Mutational analysis of a minibinder against a luciferase-like oxidoreductase

The target was a luciferase-like oxidoreductase from Actinomycetota.

Target sequence: MTIKLGYQIPNFSYGTGVEQLFPTVIAQAQEADAAGFDSVFVMDHFYQLPGIGAPEEPMLEAYTALGALATATQKVQLGTLVTGNTYRNPTLLAKAITTLDVVSAGRAILGIGAGWFELEHDSLGYEFGTFTDRFNKLDEALQIILPMLEGEQVTHDGTYYRAKGAFANPRFRDHIPLMIGGSGEKKTIPLAVRHFDHLNVIAGFDDLTAKLDVVKARCEDIGRDPATLETSMLLTVVLDDNASLDDVPEARRVRAAIGSPDAVAEQIKTKVLDKGIDGVIVNMPSYRPGAVAAVAEALRPVLAG

Starting binder sequence: MQEEMLKLAEKLLKAGLGNEDDENDEIFQKLLKLFVEPVKSSGSTSGIDEDVREKFFIVFSFRQY

Predicted structure:
């Protein structure tokens, strides 16, 4: 799996009504595909997030949406950034991601995390638990999911989950790339090093080097070559010739690139890529036709190497 | 209410973003609940002070995984 440039669809609020909603989602994904993005992601949430909008705003269920996007795109890899482990039985998730890989002809990415959104869990009747509970559930779920994705038949009787001869057929590929998001040094980074192909580093620009040093140390602890764990950062891009990063509140500066195409490219090069992060995944506050392609054009000079 | 949101956000920032323990997760969930109630009532975050929104956004950005 290689992600130098990914696109995340952050919302489904286009002001056009429900009948035009999904055509707009398809148009975004097709624009990214045609512009040479390596991947398109959606979030695995049922309600819009508090930092983005009201809970009542539209939100499509992730795997249903991805299945449709798979038939509408040709080259982009497809996944969630990232799946909440608490929302699906592990055997169901293994079937869902294996199915996505078939429908997309080998373009699925399994992004997964422990879950974090208690209000969403409570509203929909999911058990949430403590952070320790959710991390332990994720760790156990991987003992079922990973062998199923490799074509094994799994019997498991654990603390949280059970499986009795479970398998996931058909498999399009022998390996579906695995992604986890986070930056926790005690639990998440060690888990990423042990089981994952890709870590989406959730940190501000100034913290990236320190987090990568921890990743390298954890790889060395188990004899893993750090180059085998790909890294990326998710950030918000605003292309606006009349704006600069210095004109925005400090809170937004830690994970955003703002300005002219050249300014955005320079920010991403110096603040992310030069620090050793392998790729970027971008979102934008709003979508209009051509906006996604404009980001790819702006970033091409700094991603070509 | 906004004073409480600020206190909780500051606790999380002081504890270190990405801290993986149950106490900090509980504080985050409380902050999130307080933040969401105004948004549900108005359909936007415009009723929350900019300083509180910014601190929430920092904390929130480091909890998505």
């Amino acid at each position: 799996m290689t992600i130098k440039l990914g696109y995340q669809i952050p919302n489904f609020s286009y002001g056009t009504g429900v009948e035009q909603l999904f055509p707009t989602v398809i148009a975004q994904a097709q624009e990214a595909d045609a512009a040479g993005f390596d991947s398109v992601f959606v979030m695995d949430h049922f309600y819009q997030l508090p930092g983005i909008g009201a809970p009542e705003e539209p939100m499509l269920e992730a795997y249903t949406a991805l299945g449709a996007l798979a038939t509408a795109t040709q080259k982009v890899q497809l996944g969630t950034l990232v799946t909440g482990n608490t929302y699906r039985n592990p055997t169901l998730l293994a079937k869902a991601i294996t199915t996505l890989d078939v429908v997309s002809a080998g373009r699925a990415i399994l992004g997964i995390g422990a879950g974090w959104f208690e209000l969403e869990h409570d509203s929909l009747g999911y058990e949430f638990g403590t952070f320790t509970d959710r991390f332990n559930k994720l760790d156990e779920a991987l003992q079922i999911i990973l062998p199923m994705l490799e074509g094994e038949q799994v019997t498991h009787d654990g603390t949280y989950y059970r499986a009795k001869g479970a398998f996931a057929n058909p498999r399009f590929r022998d390996h579906i790339p695995l992604m986890i998001g986070g930056s926790g040094e005690k639990k998440t980074i060690p888990l990423a090093v042990r089981h994952f192909d890709h870590l989406n580093v959730i940190a501000g620009f100034d913290d990236l080097t320190a987090k990568l040093d921890v990743v390298k140390a954890r790889c060395e602890d188990i004899g893993r070559d750090p180059a085998t764990l790909e890294t990326s950062m998710l950030l918000t891009v605003v292309l606006d010739d009349n704006a600069s990063l210095d004109d925005v509140p400090e809170a937004r500066r830690v994970r955003a690139a703002i300005g002219s195409p050249d300014a955005v490219a320079e920010q991403i090069k110096t603040k992310v890529l030069d620090k050793g992060i392998d790729g970027v995944i971008v979102n934008m506050p709003s979508y209009r036709p051509g906006a996604v392609a404009a980001v790819a054009e702006a970033l091409r000079p700094v991603l070509a190497g | 209410m906004q004073e409480e949101m600020l206190k909780l956000a500051e606790k999380l920032l002081k504890a270190g973003l990405g801290n993986e323990d149950d106490e900090n997760d509980e504080i985050f969930q409380k902050l999130l609940k307080l933040f969401v109630e105004p948004v549900k009532s108005s359909g936007s975050t415009s009723g929350i002070d900019e300083d509180v929104r910014e601190k929430f956004f920092i904390v929130f950005s480091f909890r998505q995984y």

All structures and changes in binding described here were predicted by computation, not observed experimentally.

(1) The binder mutant E20→S/D25→W/Q29→Y ranked far lower than the starting design, which remained the current lead. Binder E20 had hydrogen-bonded to the target backbone at K186, K187 and T188, and to the T188 side chain. Binder D25 had formed a salt bridge with target R134, and binder Q29 had bonded to the backbone of target W116 and E118. The mutant could not be placed reliably, so loss of these polar contacts was only an inferred cause.

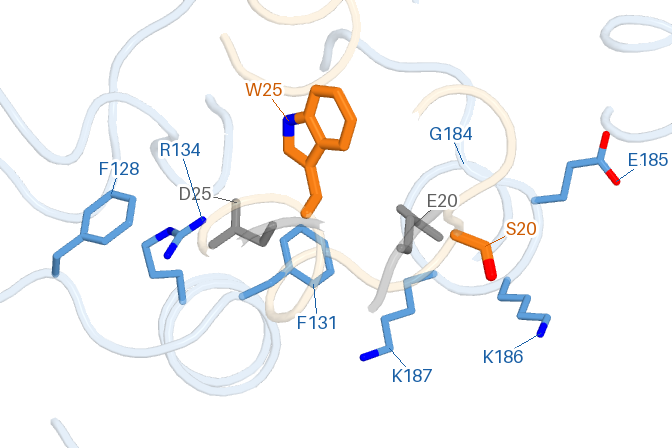
E20→S/D25→W laid onto the earlier pose near target F131, R134 and K187, with old side chains gray, new ones orange and target residues blue. Throughout, dashed lines are the polar contacts of just the one model drawn; a bond that most other predictions lack is treated as absent in the text.

(2) D21→T/F60→Y was predicted to stabilize the complex and became the current lead. Binder F60 had rested against target L49, P50 and W116. Tyrosine kept the latter two contacts, exchanged L49 for target A251 and hydrogen-bonded to the P50 backbone. Binder R53 also gained a salt bridge with target E250, while binder F35, V39 and K40 lost packing. Because binder position 21 only grazed target F131 either way, the tyrosine hydroxyl was the likelier contributor, although neither mutation was tested alone.

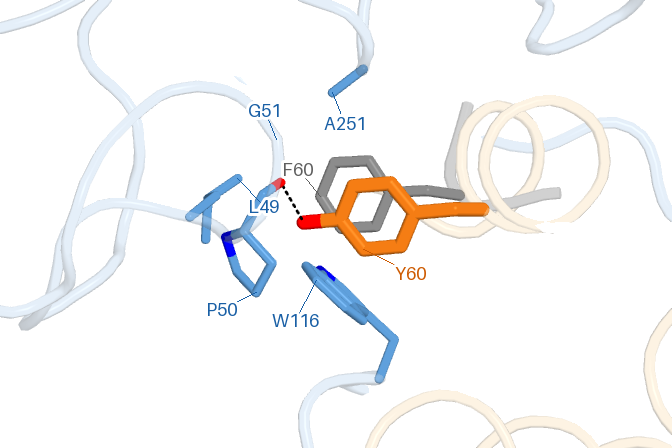
F60→Y with target L49, P50, W116 and A251.

(3) With D22→W/S61→L/F62→V, the modelled interface deteriorated sharply relative to the current lead. Binder D22 had hydrogen-bonded to the backbone of target F131 and T132 and to the T132 side chain, a role suited to a small carboxylate and hard for an indole to fill. Binder S61 had bonded to target A251 and R255, and binder F62 had lain against target A203 and G204. No dependable structure emerged to show which contacts failed.

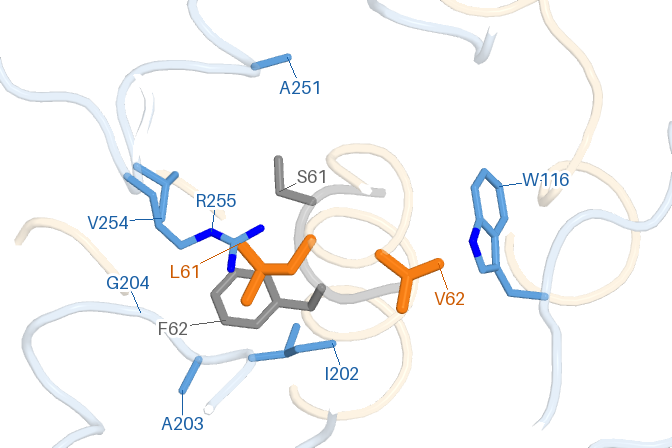
S61→L/F62→V near target A203, G204, A251 and R255.

(4) D25→W/F57→R/R63→L scored far below the current lead. Binder W25 contacted target W116 and F131 but gave up the salt bridge to target R134. Binder R57 paired with target E250, yet lost the phenyl ring's contacts with target G51 and A251 and approached the like-charged target R253. Binder position 63 stayed marginal, and binder Q29 lost its hold on target E118. The new contacts apparently did not offset the losses and the possible repulsion.

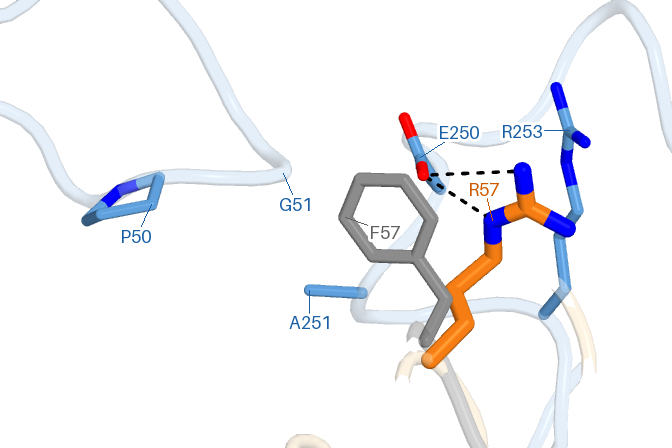
F57→R with target G51, E250, A251 and R253.

(5) F62→G/Q64→I/Y65→Q was expected to enhance affinity, and all three mutations were carried into the current lead. Binder I64 replaced a hydrogen bond to the target A251 backbone with nonpolar contacts to target L49, W116 and A251. Binder Q65 retained tyrosine's contacts with target L81, I202 and N200 and added a bond to the target V82 backbone, while its own backbone switched from target W116 to Q8 and R252. Binder G62 surrendered the packing against target A203 and G204. Glycine's flexibility may have helped the terminus settle, but the individual contributions were not resolved.

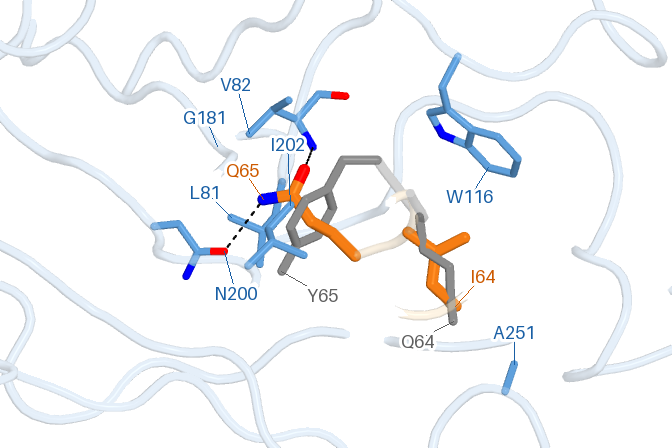
Q64→I/Y65→Q near target L81, V82, W116 and N200, with the old binder laid onto the new pose.

(6) D25→S/L32→R/F35→L was predicted to destabilize the complex severely. In the current lead, binder D25 paired with target R134, binder L32 sat among target P50, F117 and L119, and binder F35 only brushed P50. The mutant had no reliable binding geometry. Serine would remove a charge pair and arginine would bring charge into a nonpolar patch, either of which could have contributed.

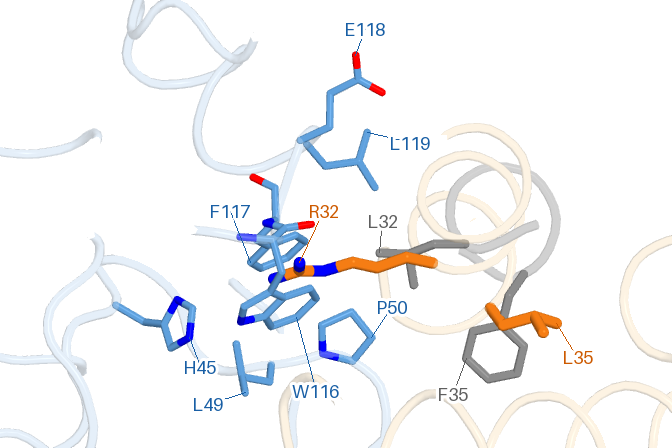
L32→R/F35→L laid onto the earlier pose beside target P50, F117 and L119.

(7) K33→Y/R63→F ranked about level with the current lead and was not adopted. Binder K33 had formed a salt bridge with target E118 and leaned on target L119, whereas tyrosine merely skimmed L119. Binder F63 met target W116 as arginine had. The salt bridge therefore seemed dispensable, unless the two mutations offset each other.

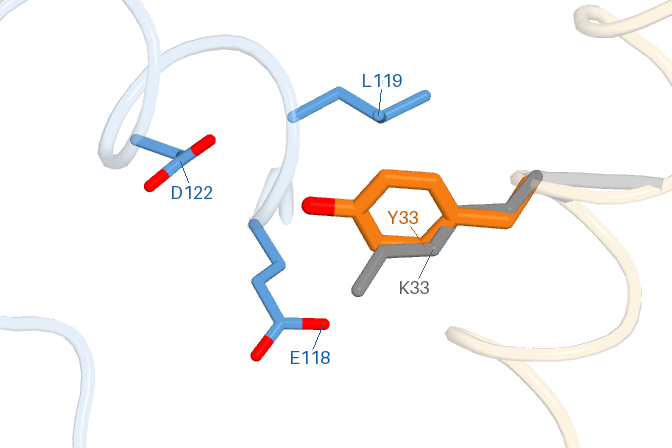
K33→Y with target E118, L119 and D122.

(8) G18→D/T45→S scored below the current lead. Binder G18 had lain loosely beside target S183, G184 and E185, and aspartate made only a glancing contact with target K186. Binder S45 lost threonine's faint contact with target E250. Farther away, binder S61, R63 and I64 lost packing against target V254, W116 and L49, respectively. The sparse contacts at the mutated sites did not explain the decline.

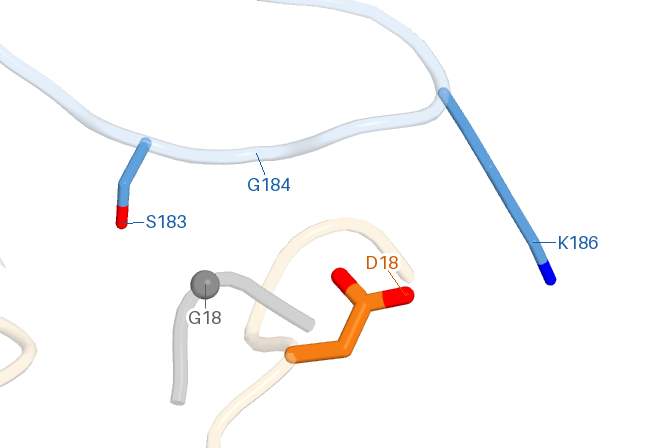
G18→D with target S183, G184 and K186.

(9) E20→Y/F28→V/Q29→K was expected to reduce affinity greatly. Binder Y20 still touched target F131 but made none of glutamate's hydrogen bonds to target K186, K187 and T188. Binder V28 fell short of target W116, and binder K29 traded bonds to the target backbone for a salt bridge with target E118. Consecutive backbone amides often cradle a carboxylate, so removing glutamate plausibly mattered, though the other mutations could have shared the cost.

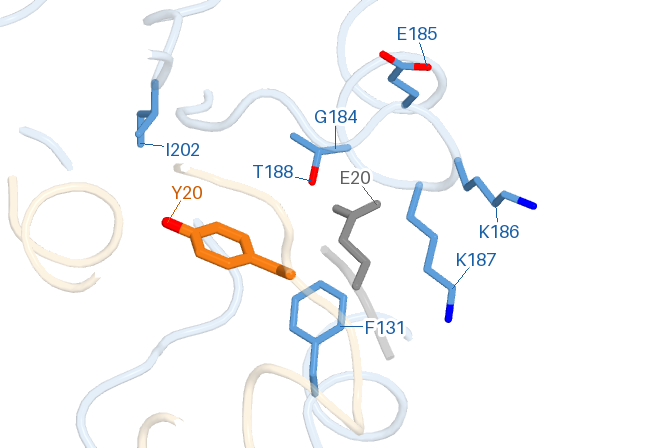
E20→Y with target F131, K186, K187 and T188.

(10) E20→R/F57→Y/I64→Y ranked far lower than the current lead. Binder R20 retained only the contact with target F131, consistent with a site that prefers a hydrogen-bond acceptor to a cationic donor. Binder Y57 preserved the contacts of phenylalanine. Binder Y64 stayed on target W116 but left L49 and A251 for I202, and the neighbouring binder Q65 lost contact with target Q8 and L81. Both regions were thus disturbed.

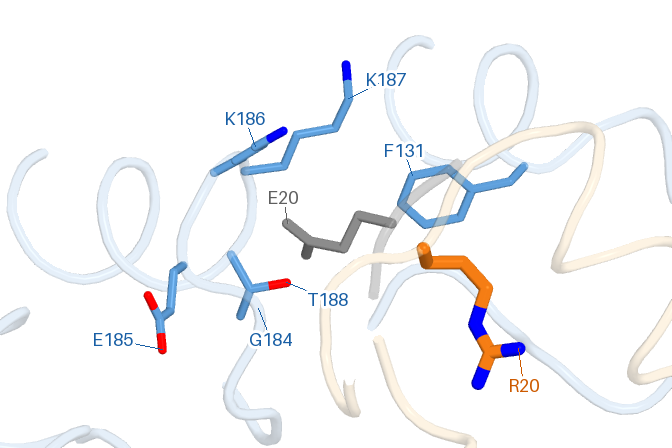
E20→R with target F131, G184, K187 and T188.

(11) The modelled interface deteriorated with F28→Y/I58→L. Binder residue 28 still lay against target W116, and binder residue 58 remained at the fringe of target V254, so the direct contacts offered no explanation. Elsewhere, binder L32 lost contact with target L119 and binder R63 came near the like-charged target R134, suggesting a possible indirect cost.

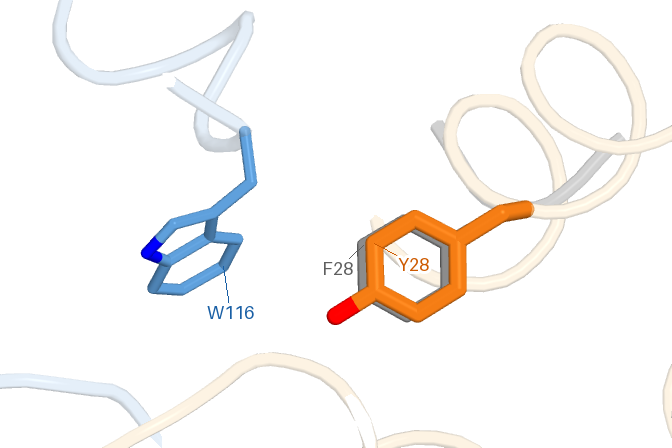
F28→Y with target W116.

(12) G18→D/R63→F left predicted affinity essentially unchanged, and the current lead was retained. Binder D18 again only grazed target K186, and binder F63 engaged target W116 more loosely than arginine had. Binder I64 and Q65 also lost some contacts. Since R63→F had appeared in neutral mutant 7 as well, G18→D alone seemed an unlikely explanation for the decline of mutant 8.

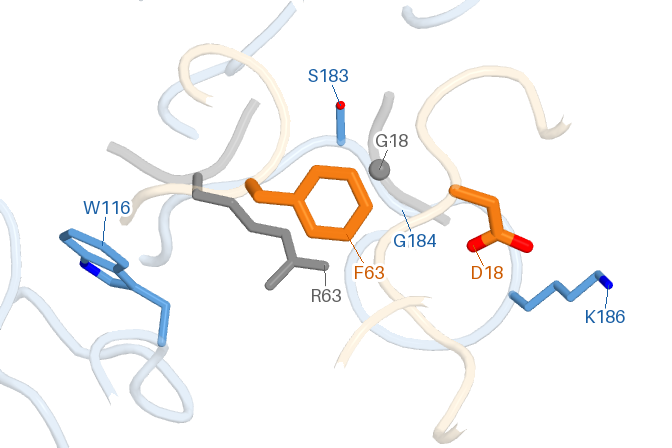
G18→D/R63→F with target W116, S183, G184 and K186.

(13) E20→A/F57→W/Q65→E was predicted to destabilize the complex. Binder A20 lacked glutamate's hydrogen bonds, although nearby binder L17, G18 and N19 formed new ones to the target. Binder W57 kept the earlier packing, reached target P50 and bonded to target E250. Binder E65 moved from target L81, V82 and N200 to bond with the target backbone at A114 and G115. These gains apparently fell short of replacing the original polar contacts.

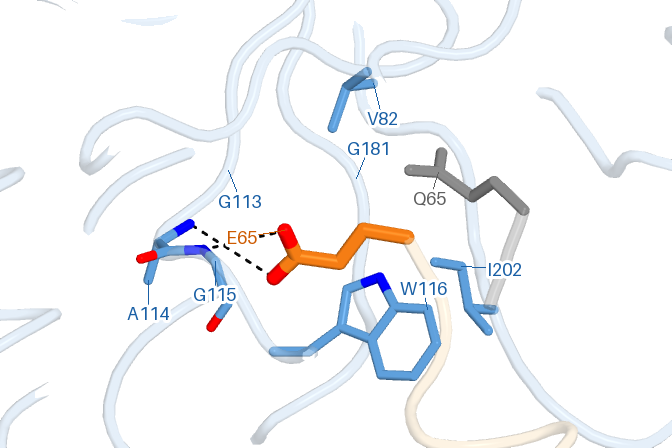
Q65→E near target V82, A114, G115 and W116, with the old binder laid onto the new pose.

(14) E26→R/K40→E scored on a par with the current lead and was not carried forward. Neither binder position had a persistent target contact before or after mutation, which probably explained why both charge reversals were tolerated. A new hydrogen bond from the binder I64 backbone to target R255 brought no evident benefit.

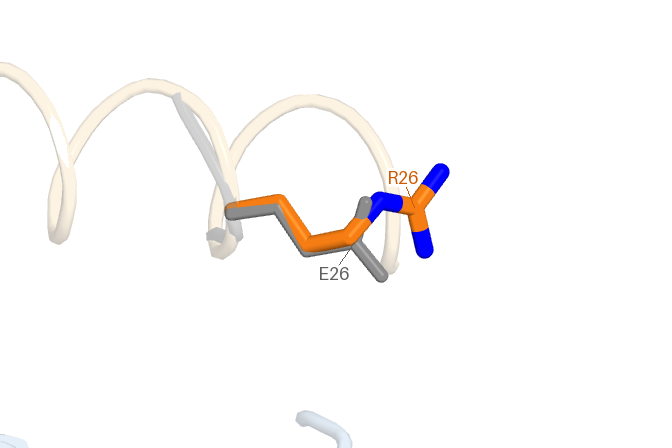
E26→R, with no target residue near enough to be drawn.

(15) For E20→Q/D22→T/V36→F, a large reduction in affinity was expected. Binder Q20, similar in size to glutamate but neutral, bonded to the target G184 backbone instead of target K186, K187 and T188. Binder T22 lost aspartate's hydrogen bonds to target F131 and T132. Binder F36 added contact with target L119, while binder L32 left target P50. The result suggested that neutral polar groups substituted poorly for the carboxylates, without separating the three mutations.

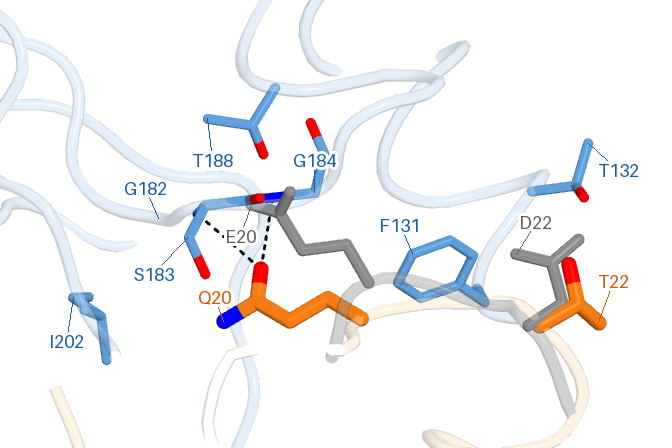
E20→Q/D22→T near target F131, T132, G184 and T188, with the old binder laid onto the new pose.

(16) E20→A/F28→Y ranked lower than the current lead. Binder A20 kept only the contact with target F131, and binder Y28 remained against target W116, while binder I64 withdrew from target L49 and W116. F28→Y had also featured in the unfavorable mutant 11, so the decline could not be assigned solely to the missing glutamate.

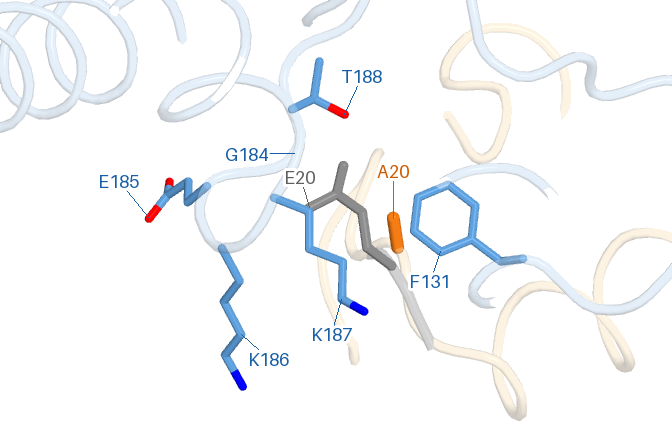
E20→A with target F131, K186, K187 and T188.

(17) E20→I/D25→A/I58→V scored far below the current lead. Nonpolar side chains could reproduce neither the hydrogen bonds of binder E20 around target T188 nor the salt bridge of binder D25 with target R134. Binder I58 had scarcely reached target V254, making the loss of the acids the more plausible cause, but the mutant's placement was too uncertain to confirm this.

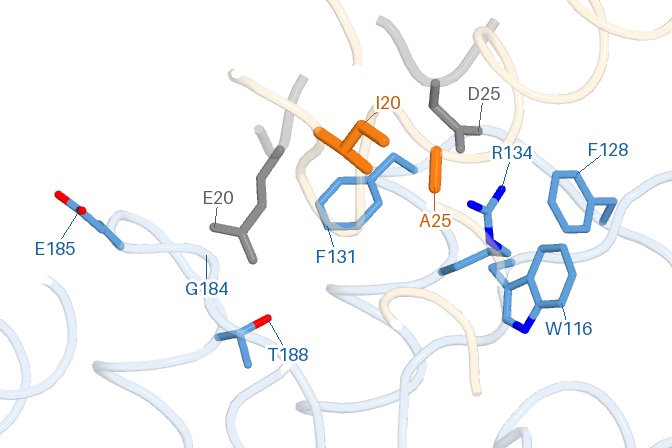
E20→I/D25→A laid onto the earlier pose near target F131, R134 and T188.

The best design overall was mutant 5, which carried D21→T/F60→Y/F62→G/Q64→I/Y65→Q relative to the start. It ranked far higher than the starting design, and its interface was modelled with confidence.

Final binder sequence: MQEEMLKLAEKLLKAGLGNETDENDEIFQKLLKLFVEPVKSSGSTSGIDEDVREKFFIVYSGRIQ

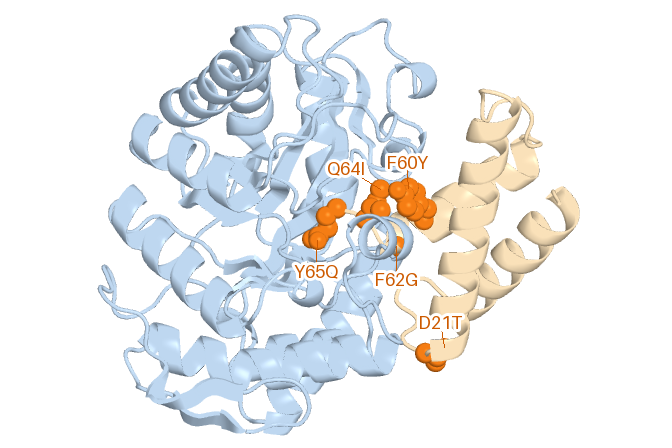
The whole final complex, with the target pale blue, the binder pale orange and side chains that differ from the start as orange spheres.

The predictions favored an acidic binder segment around target F131, with binder E20 bonded to the target backbone from K186 to T188, binder D22 at target T132, and binder D25 paired with target R134. Every mutant that replaced one of these acids ranked lower, although each also carried other mutations. Along the adjoining helix, the preferred design kept binder F28 against target W116, the amide of binder Q29 on the target backbone, and nonpolar binder L32 among target P50, F117 and L119.

Toward the binder's C-terminus, the predictions favored a combination of an aromatic ring at 57, tyrosine at 60 bonded to the target P50 backbone, glycine at 62, aliphatic isoleucine at 64 against target L49 and W116, and neutral glutamine at 65 reaching target V82 and N200. Binder positions 26, 33, 40 and 63 tolerated the substitutions tried. Changes to avoid, judging from the combined mutants, were removal of the acids at binder positions 20, 22 and 25, positive charge at 29, 32 or 57, valine or tyrosine at 28, tyrosine at 64 and glutamate at 65.